The binder covers a mostly helical surface on an ArpU family phage transcriptional regulator from Sharpea. One stretch of that surface is largely polar, while another, near the C-terminus, offers alanine, leucine and aromatic side chains.

The target sequence: MNEKQEIIRIIKQYHQAINYLHYESLCYIPATTHLIKDGPRSQGCYMSHQLEKKMRAERCIQVIEEAKNHIGEEFYFIIEQDFIKHSDKYWYLEYYSKATYYRKKKAAMQAFLAYMSLFLEFYDE

The starting binder, a 122-residue nanobody: QVQLQESGGGLVQPGGSLRLSCAASGFTIRKVVMSWVRQAPGEGREWVSSIVVSSGIPYYDDSVKGRFTIARDNVKNTLYLLMDSLKSDDTAVYYCTTVLRNRRTGEIRSVWGQGTQVTVSS

Co-folded model of the target and the binder:
């Protein structure tokens, strides 16, 4: 999988996390629905599962948005325009020559992937 | 306890040099990205430099490239910032920072030191 495809995969997860949290905030699931369909044991499992999904979505967003402190604001801006916002194809002409943009985009992609790959490491307490 | 502690700041003349240190405890820096971020009075935080500690690959903001060098010592579990050709614009509190993921809970934790003051007086 090339660098561009890997970033697209990561950003797809980011957008899915944002959409999940937005949908959850707009939708209300009454407690009586849980009692009617699933009973107390299933209700507990259902609520634990929903909490885990929410927490995973929040962590995904947090990791990606924190990247600006570890790859820099400029590199993050390039990632944001090209992958997160899907800005106009030529958005960069307001800021860069084509040659400068290509060079900086390549560096930004490499820095972003290096940053993201290291979240598989854990600390012990 | 997870902790980062910066040291090595001070008052220096323009054109001078300083070496900042960031001692890490409670985790090994070998497996993370370590970063320096600075903040001048009344300003937002500004990213300075990062290093992928395992590979040693560094990244720099354009404003410090060629003047600053980020380095690490895996044995001492310490991050460094070697600052040369200092300018008045470099005056700021310098923080080291990283992001950790708790293996048991998956919780993401942004870890920051308390900072060290660098003052470049004209």
């Amino acid at each position: 999988m090339n660098e561009k495809q890997e970033i697209i995969r990561i950003i797809k997860q980011y957008h899915q996390a944002i959409n999940y949290l937005h949908y959850e905030s707009l939708c209300y699931i009454p407690a009586t629905t849980h009692l009617i369909k699933d009973g107390p044991r299933s209700q507990g499992c259902y609520m634990s599962h929903q909490l885990e999904k929410k927490m995973r979505a929040e962590r995904c967003i947090q990791v990606i948005e924190e990247a600006k402190n570890h790859i820099g604001e400029e590199f993050y801006f390039i990632i944001e325009q090209d992958f997160i916002k899907h800005s106009d194809k030529y958005w960069y002409l307001e800021y860069y020559s084509k040659a400068t943009y290509y060079r900086k985009k390549k560096a930004a992609m490499q820095a972003f992937l290096a940053y993201m790959s290291l979240f598989l490491e854990f600390y012990d307490e | 306890q997870v902790q980062l502690q910066e040291s090595g700041g001070g008052l220096v003349q323009p054109g001078g040099s300083l070496r900042l240190s960031c001692a890490a405890s409670g985790f090994t820096i070998r497996k993370v990205v370590m970063s320096w971020v600075r903040q001048a009075p009344g300003e937002g935080r500004e990213w300075v430099s990062s290093i992928v500690v395992s590979s040693g690959i560094p990244y720099y903001d354009d404003s410090v490239k060629g003047r600053f060098t980020i380095a690490r010592d895996n044995v001492k579990n310490t991050l460094y910032l070697l600052m040369d050709s200092l300018k008045s614009d470099d005056t700021a509190v310098y923080y080291c920072t990283t992001v950790l993921r708790n293996r048991r809970t998956g919780e993401i934790r942004s870890v920051w030191g308390q900072g060290t003051q660098v003052t470049v007086s004209s």

Numbering runs sequentially along each chain, not by an antibody scheme. All structures and outcomes here are computed predictions, and none has been checked by experiment. Each variant is built on the current lead, initially the starting binder.

## Variant 1: I108P

In the binder's CDR3, I108 rests against target residues R59, Q62 and V63, and its backbone hydrogen-bonds to Q62. The predicted affinity of I108P comes out behind the current lead's. Proline keeps R59 and V63 but loses Q62, and binder G106 loses its bond to R59. Proline's missing backbone NH is a likely cause.

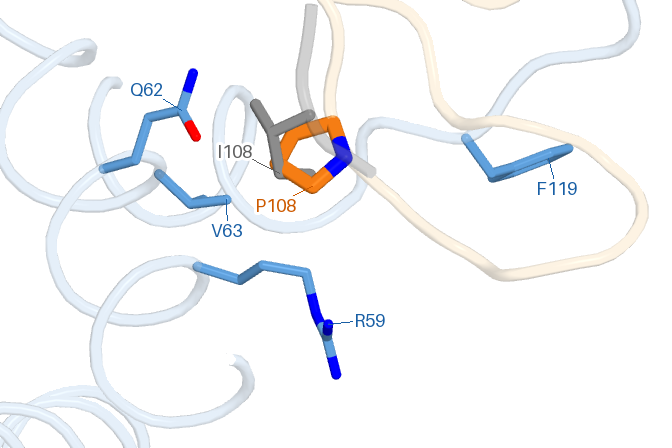
I108P, with the old side chain in gray, the new one in orange, and target residues R59, Q62, V63 and F119 in blue. These views use one predicted model apiece and draw its polar contacts as dashes; only those that persist from model to model count as bonds in the text.

## Variant 2: G106Y

CDR3's G106 makes a backbone hydrogen bond to the target's R59. With G106Y, the modelled interface is worse than the current lead's. Tyrosine keeps the bond and adds contact with R59, so the contacts don't explain the loss. The loop may need glycine's flexibility.

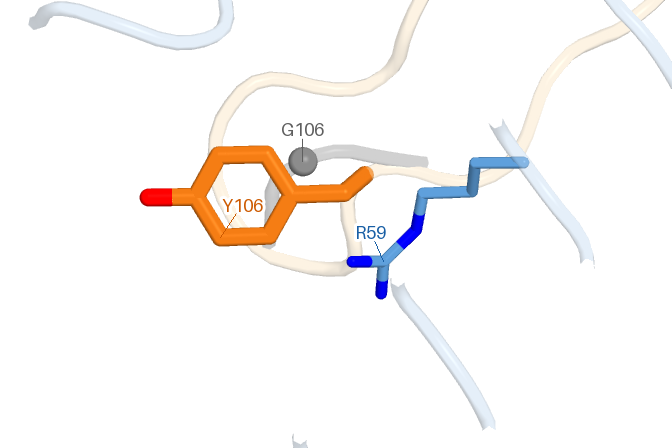
G106Y beside target residue R59.

## Variant 3: S50Y

S50, in CDR2, hydrogen-bonds to the backbone of the target's H70. Per the model, binding after S50Y moves sharply downward, and the nanobody can no longer be placed reliably. There is probably no room for a ring here.

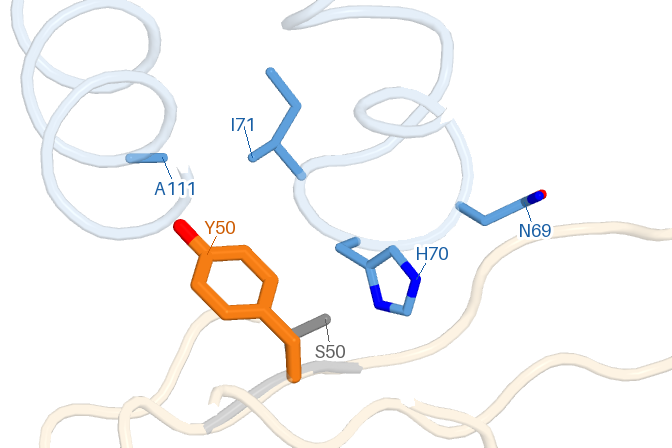
S50Y laid onto the earlier pose, with target residues N69, H70, I71 and A111.

## Variant 4: V52F and R101P

CDR2's V52 only grazes the target's A114 and L118. CDR3's R101 lies against target F122 and shares a backbone hydrogen bond with Y123. With V52F and R101P, the target is expected to find the binder a tighter partner, and this becomes the current lead.

F52 settles against A114, Y115 and L118, plausibly covering a hydrophobic patch that valine hardly reaches. P101 gives up the hydrogen bond but touches F122 and Y123. This variant alone cannot divide the credit.

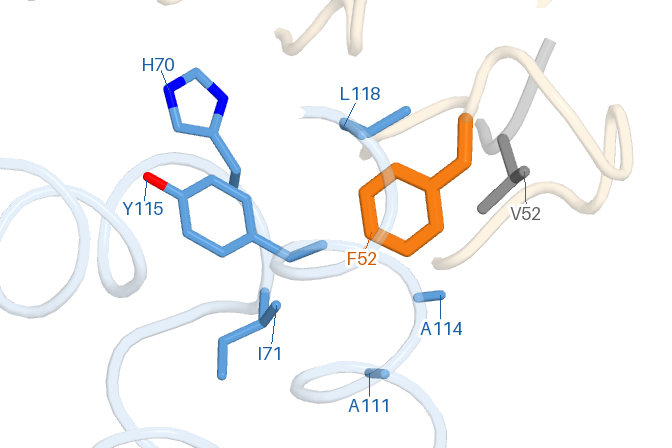
V52F among target residues H70, I71, A111, A114, Y115 and L118.

## Variant 5: V53A

V53, in CDR2, just brushes the target's L118. The predicted affinity of V53A comes out about even with the current lead, which stays. Alanine still brushes L118, and although binder V33 and P101 lose their respective contacts with target Y115 and Y123, valine's extra methyl groups seem to add little.

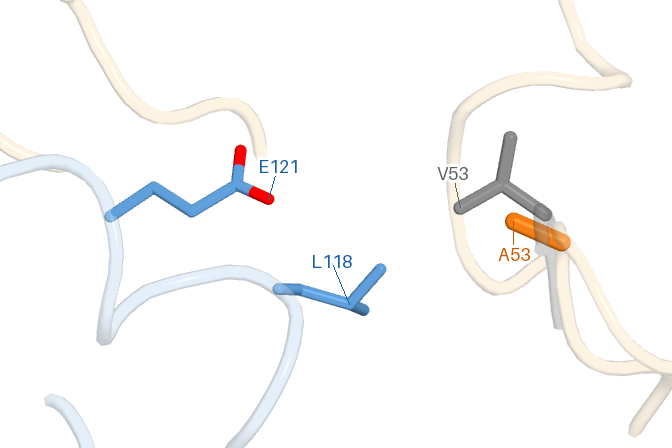
V53A near target residues L118 and E121.

## Variant 6: R103V

CDR3's R103 leans on the target's F122. The modelled interface for R103V is roughly as good as the current lead's, and arginine is retained. Valine scarcely reaches F122, which suggests that this particular contact is dispensable.

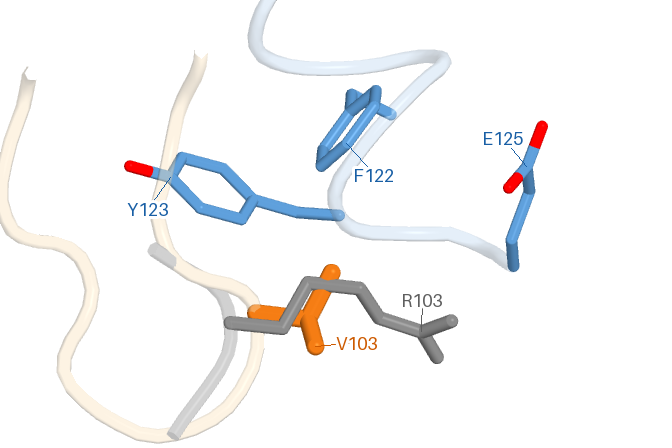
R103V with target residues F122, Y123 and E125.

## Variant 7: S35I and R103W

S35, in CDR1, touches and hydrogen-bonds to the target's H70, while binder R103 meets target F122. Computed binding after S35I and R103W falls steeply, leaving no trustworthy bound structure. Isoleucine adds bulk and removes a bonding hydroxyl, making it a reasonable suspect, but the tryptophan could also be responsible.

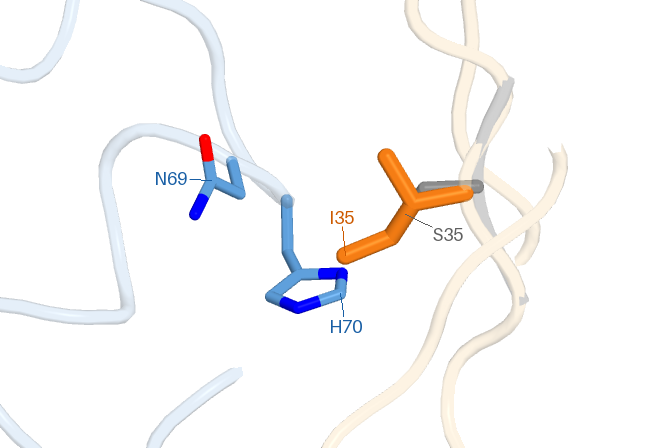
S35I laid onto the earlier pose, with target residues N69 and H70.

## Variant 8: S54H

CDR2's S54 makes only glancing contact with the target's E121. With S54H, the binder is predicted to be an essentially unchanged partner, so the current lead stands. Histidine finds no lasting contact, consistent with a position at the rim. The V33 and P101 contacts lost with V53A disappear here too.

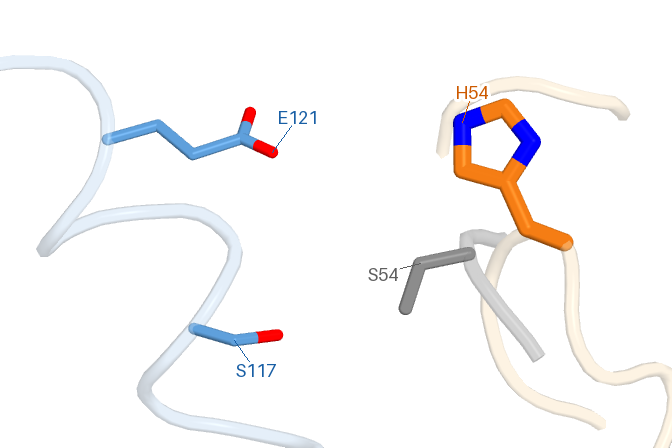
S54H near target residues S117 and E121.

## Variant 9: S54E

S54E puts an acid in place of the same serine beside the target's E121. Its predicted affinity comes out ahead, making it the current lead. Glutamate has no stable target contact either. Elsewhere, binder Y59 gains target F75, while binder W47 and P101 lose touch with H70 and Y123, respectively. These shifts do not clearly explain the gain.

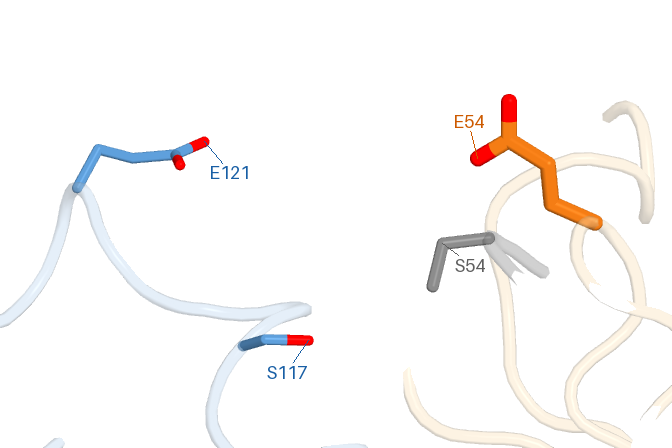
S54E near target residues S117 and E121.

## Variant 10: S35R and S110N

Binder S35 now hydrogen-bonds to the target's H70 and the backbone of N69, and CDR3's S110 bonds to target E66. The modelled interface for S35R with S110N is far worse than the current lead's, with no dependable placement. Arginine may crowd a site suited to serine, though its effect cannot be separated from the asparagine's.

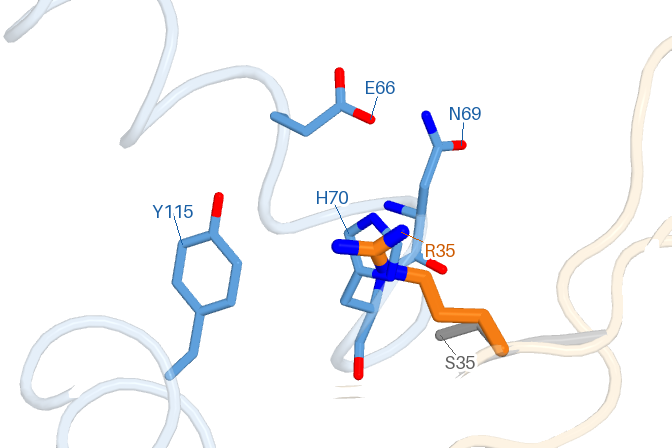
S35R laid onto the earlier pose, with target residues E66, N69, H70 and Y115.

## Variant 11: F52S

The binder's F52 covers the target's A114, Y115 and L118. Per the model, binding after F52S drops far below the current lead's, and no convincing complex emerges. A small polar side chain presumably leaves this hydrophobic patch uncovered.

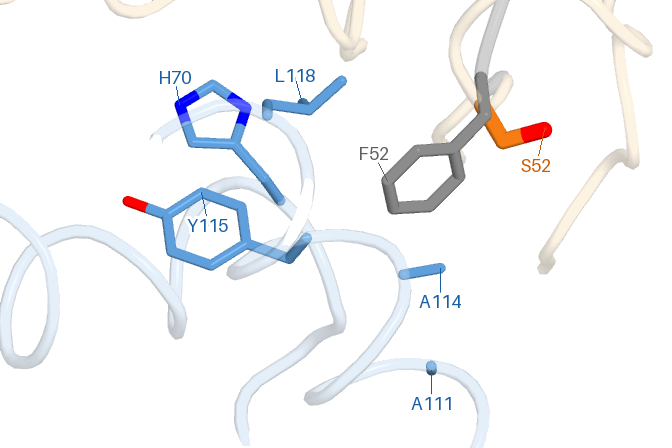
F52S laid onto the earlier pose, with target residues H70, A111, A114, Y115 and L118.

## Variant 12: F52V

F52V swaps the ring on that same patch for the original valine, leaving P101 and E54 in place. The target is expected to find this a much looser partner. Valine only skims A114, and binder Y59 loses target F75. This reversal isolates position 52 and suggests that phenylalanine contributes substantially to the gain in variant 4.

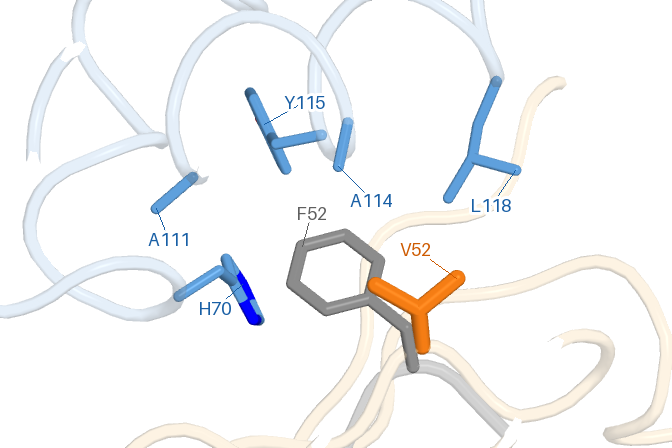
F52V with target residues H70, A111, A114, Y115 and L118.

## Variant 13: V99W

CDR3's V99 nestles against the target's E66, H70 and F119. The predicted affinity of V99W comes out far behind the current lead's, and its binding position is uncertain. The rigid indole is probably too large for this space.

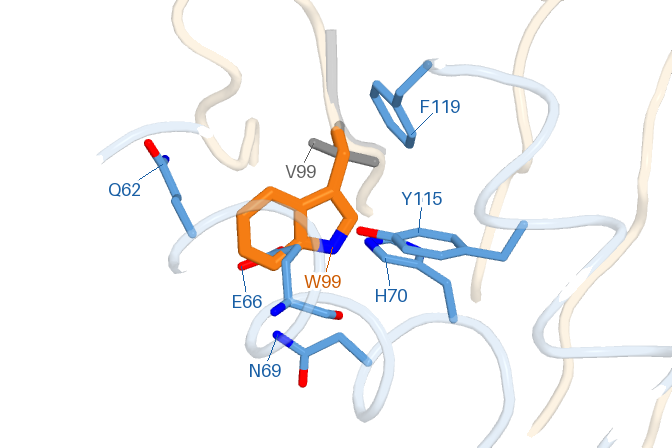
V99W laid onto the earlier pose, with target residues Q62, E66, N69, H70, Y115 and F119.

## Variant 14: V99L

V99L adds one carbon to the same side chain between target E66, H70 and F119. The modelled interface is better, and this variant becomes the current lead. Leucine keeps E66 and F119 and trades H70 for V63. Meanwhile, binder I108 loses V63, and binder W47 gains target N69. The modest extension likely reaches more hydrophobic surface without a ring's bulk.

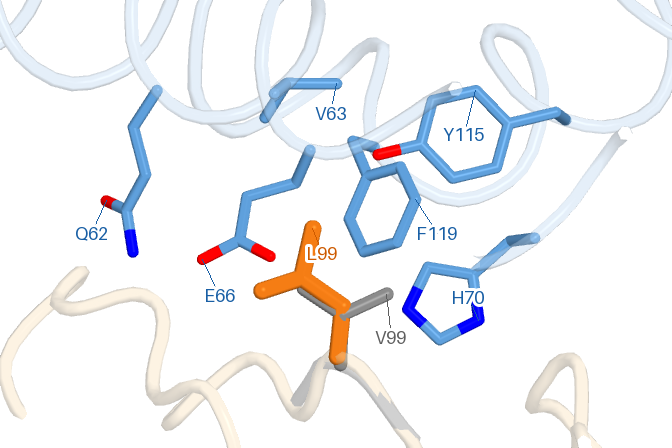
V99L among target residues Q62, V63, E66, H70, Y115 and F119.

## Variant 15: S35L and S50N

Binder S35 hydrogen-bonds to the target's N69 backbone and to H70, while binder S50 bonds to H70's backbone. After S35L and S50N, computed binding moves far downward, with no reliable complex to inspect. Both replacements are larger than serine, and either could disrupt this close polar network.

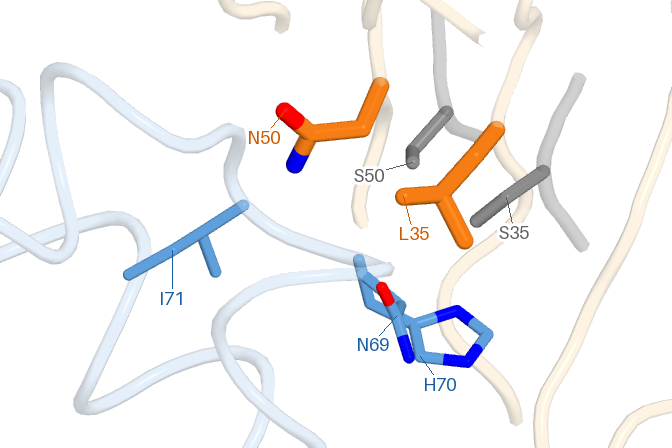
S50N and S35L with target residues N69, H70 and I71.

## Variant 16: L99Y

The binder's L99 contacts the target's V63, E66 and F119. With L99Y, the binder is predicted to be a far looser partner than the current lead, and it has no well-defined placement. As with tryptophan, an aromatic ring seems not to fit where valine and leucine do.

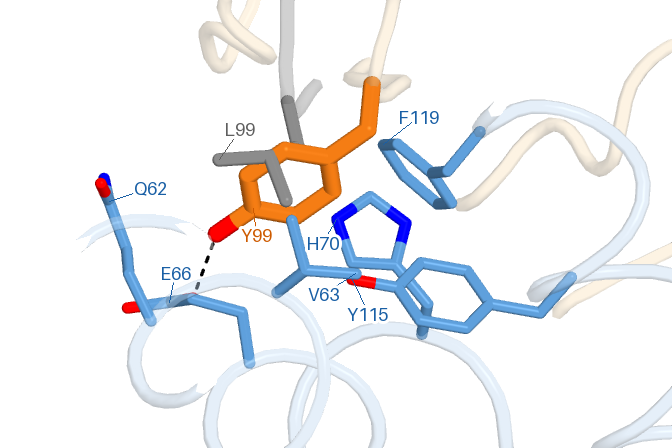
L99Y laid onto the earlier pose, with target residues Q62, V63, E66, H70, Y115 and F119.

## What this target wants

The best design carries V52F, S54E, V99L and R101P. It is predicted to bind far better than the starting nanobody, with a confidently modelled interface.

Its sequence: QVQLQESGGGLVQPGGSLRLSCAASGFTIRKVVMSWVRQAPGEGREWVSSIFVESGIPYYDDSVKGRFTIARDNVKNTLYLLMDSLKSDDTAVYYCTTLLPNRRTGEIRSVWGQGTQVTVSS

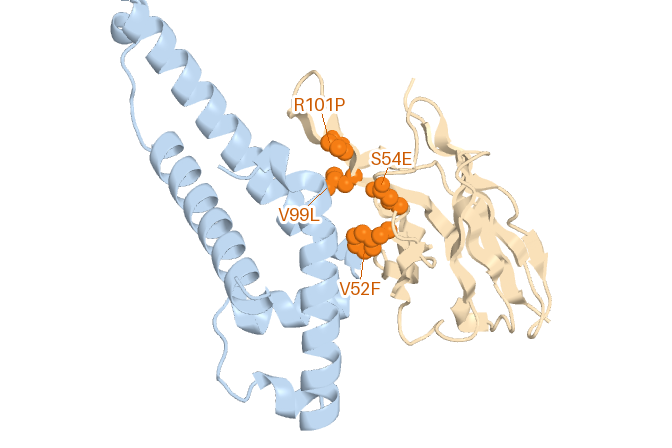
The whole final complex, with the target in pale blue, the binder in pale orange and the side chains that differ from the start as orange spheres.

The predictions favor hydrophobic side chains sized to their sites. Binder position 52 does best with phenylalanine over the target's A114, Y115 and L118, and valine or serine there is costly. Position 99 prefers leucine against target V63, E66 and F119, accepts valine, and fares badly with tryptophan or tyrosine.

Around the target's N69 and H70, the predictions favor keeping the binder's small, hydrogen-bonding S35 and S50. Every variant that enlarges either fares far worse, although only S50Y is tested alone. In CDR3, they favor keeping G106 and I108, whose backbones bond to target R59 and Q62, and avoiding tyrosine at 106 or proline at 108.

Binder E54 is favored for reasons the contacts leave unclear, and P101 sits against target F119 and F122 without a separately established benefit. Positions 53 and 103 tolerate alanine and valine, respectively. Other modelled contacts, never probed individually, include binder W47 along target N69 and I71 to E73, the salt bridge from binder D62 to target K104, and the hydrogen bond from binder S110 to target E66.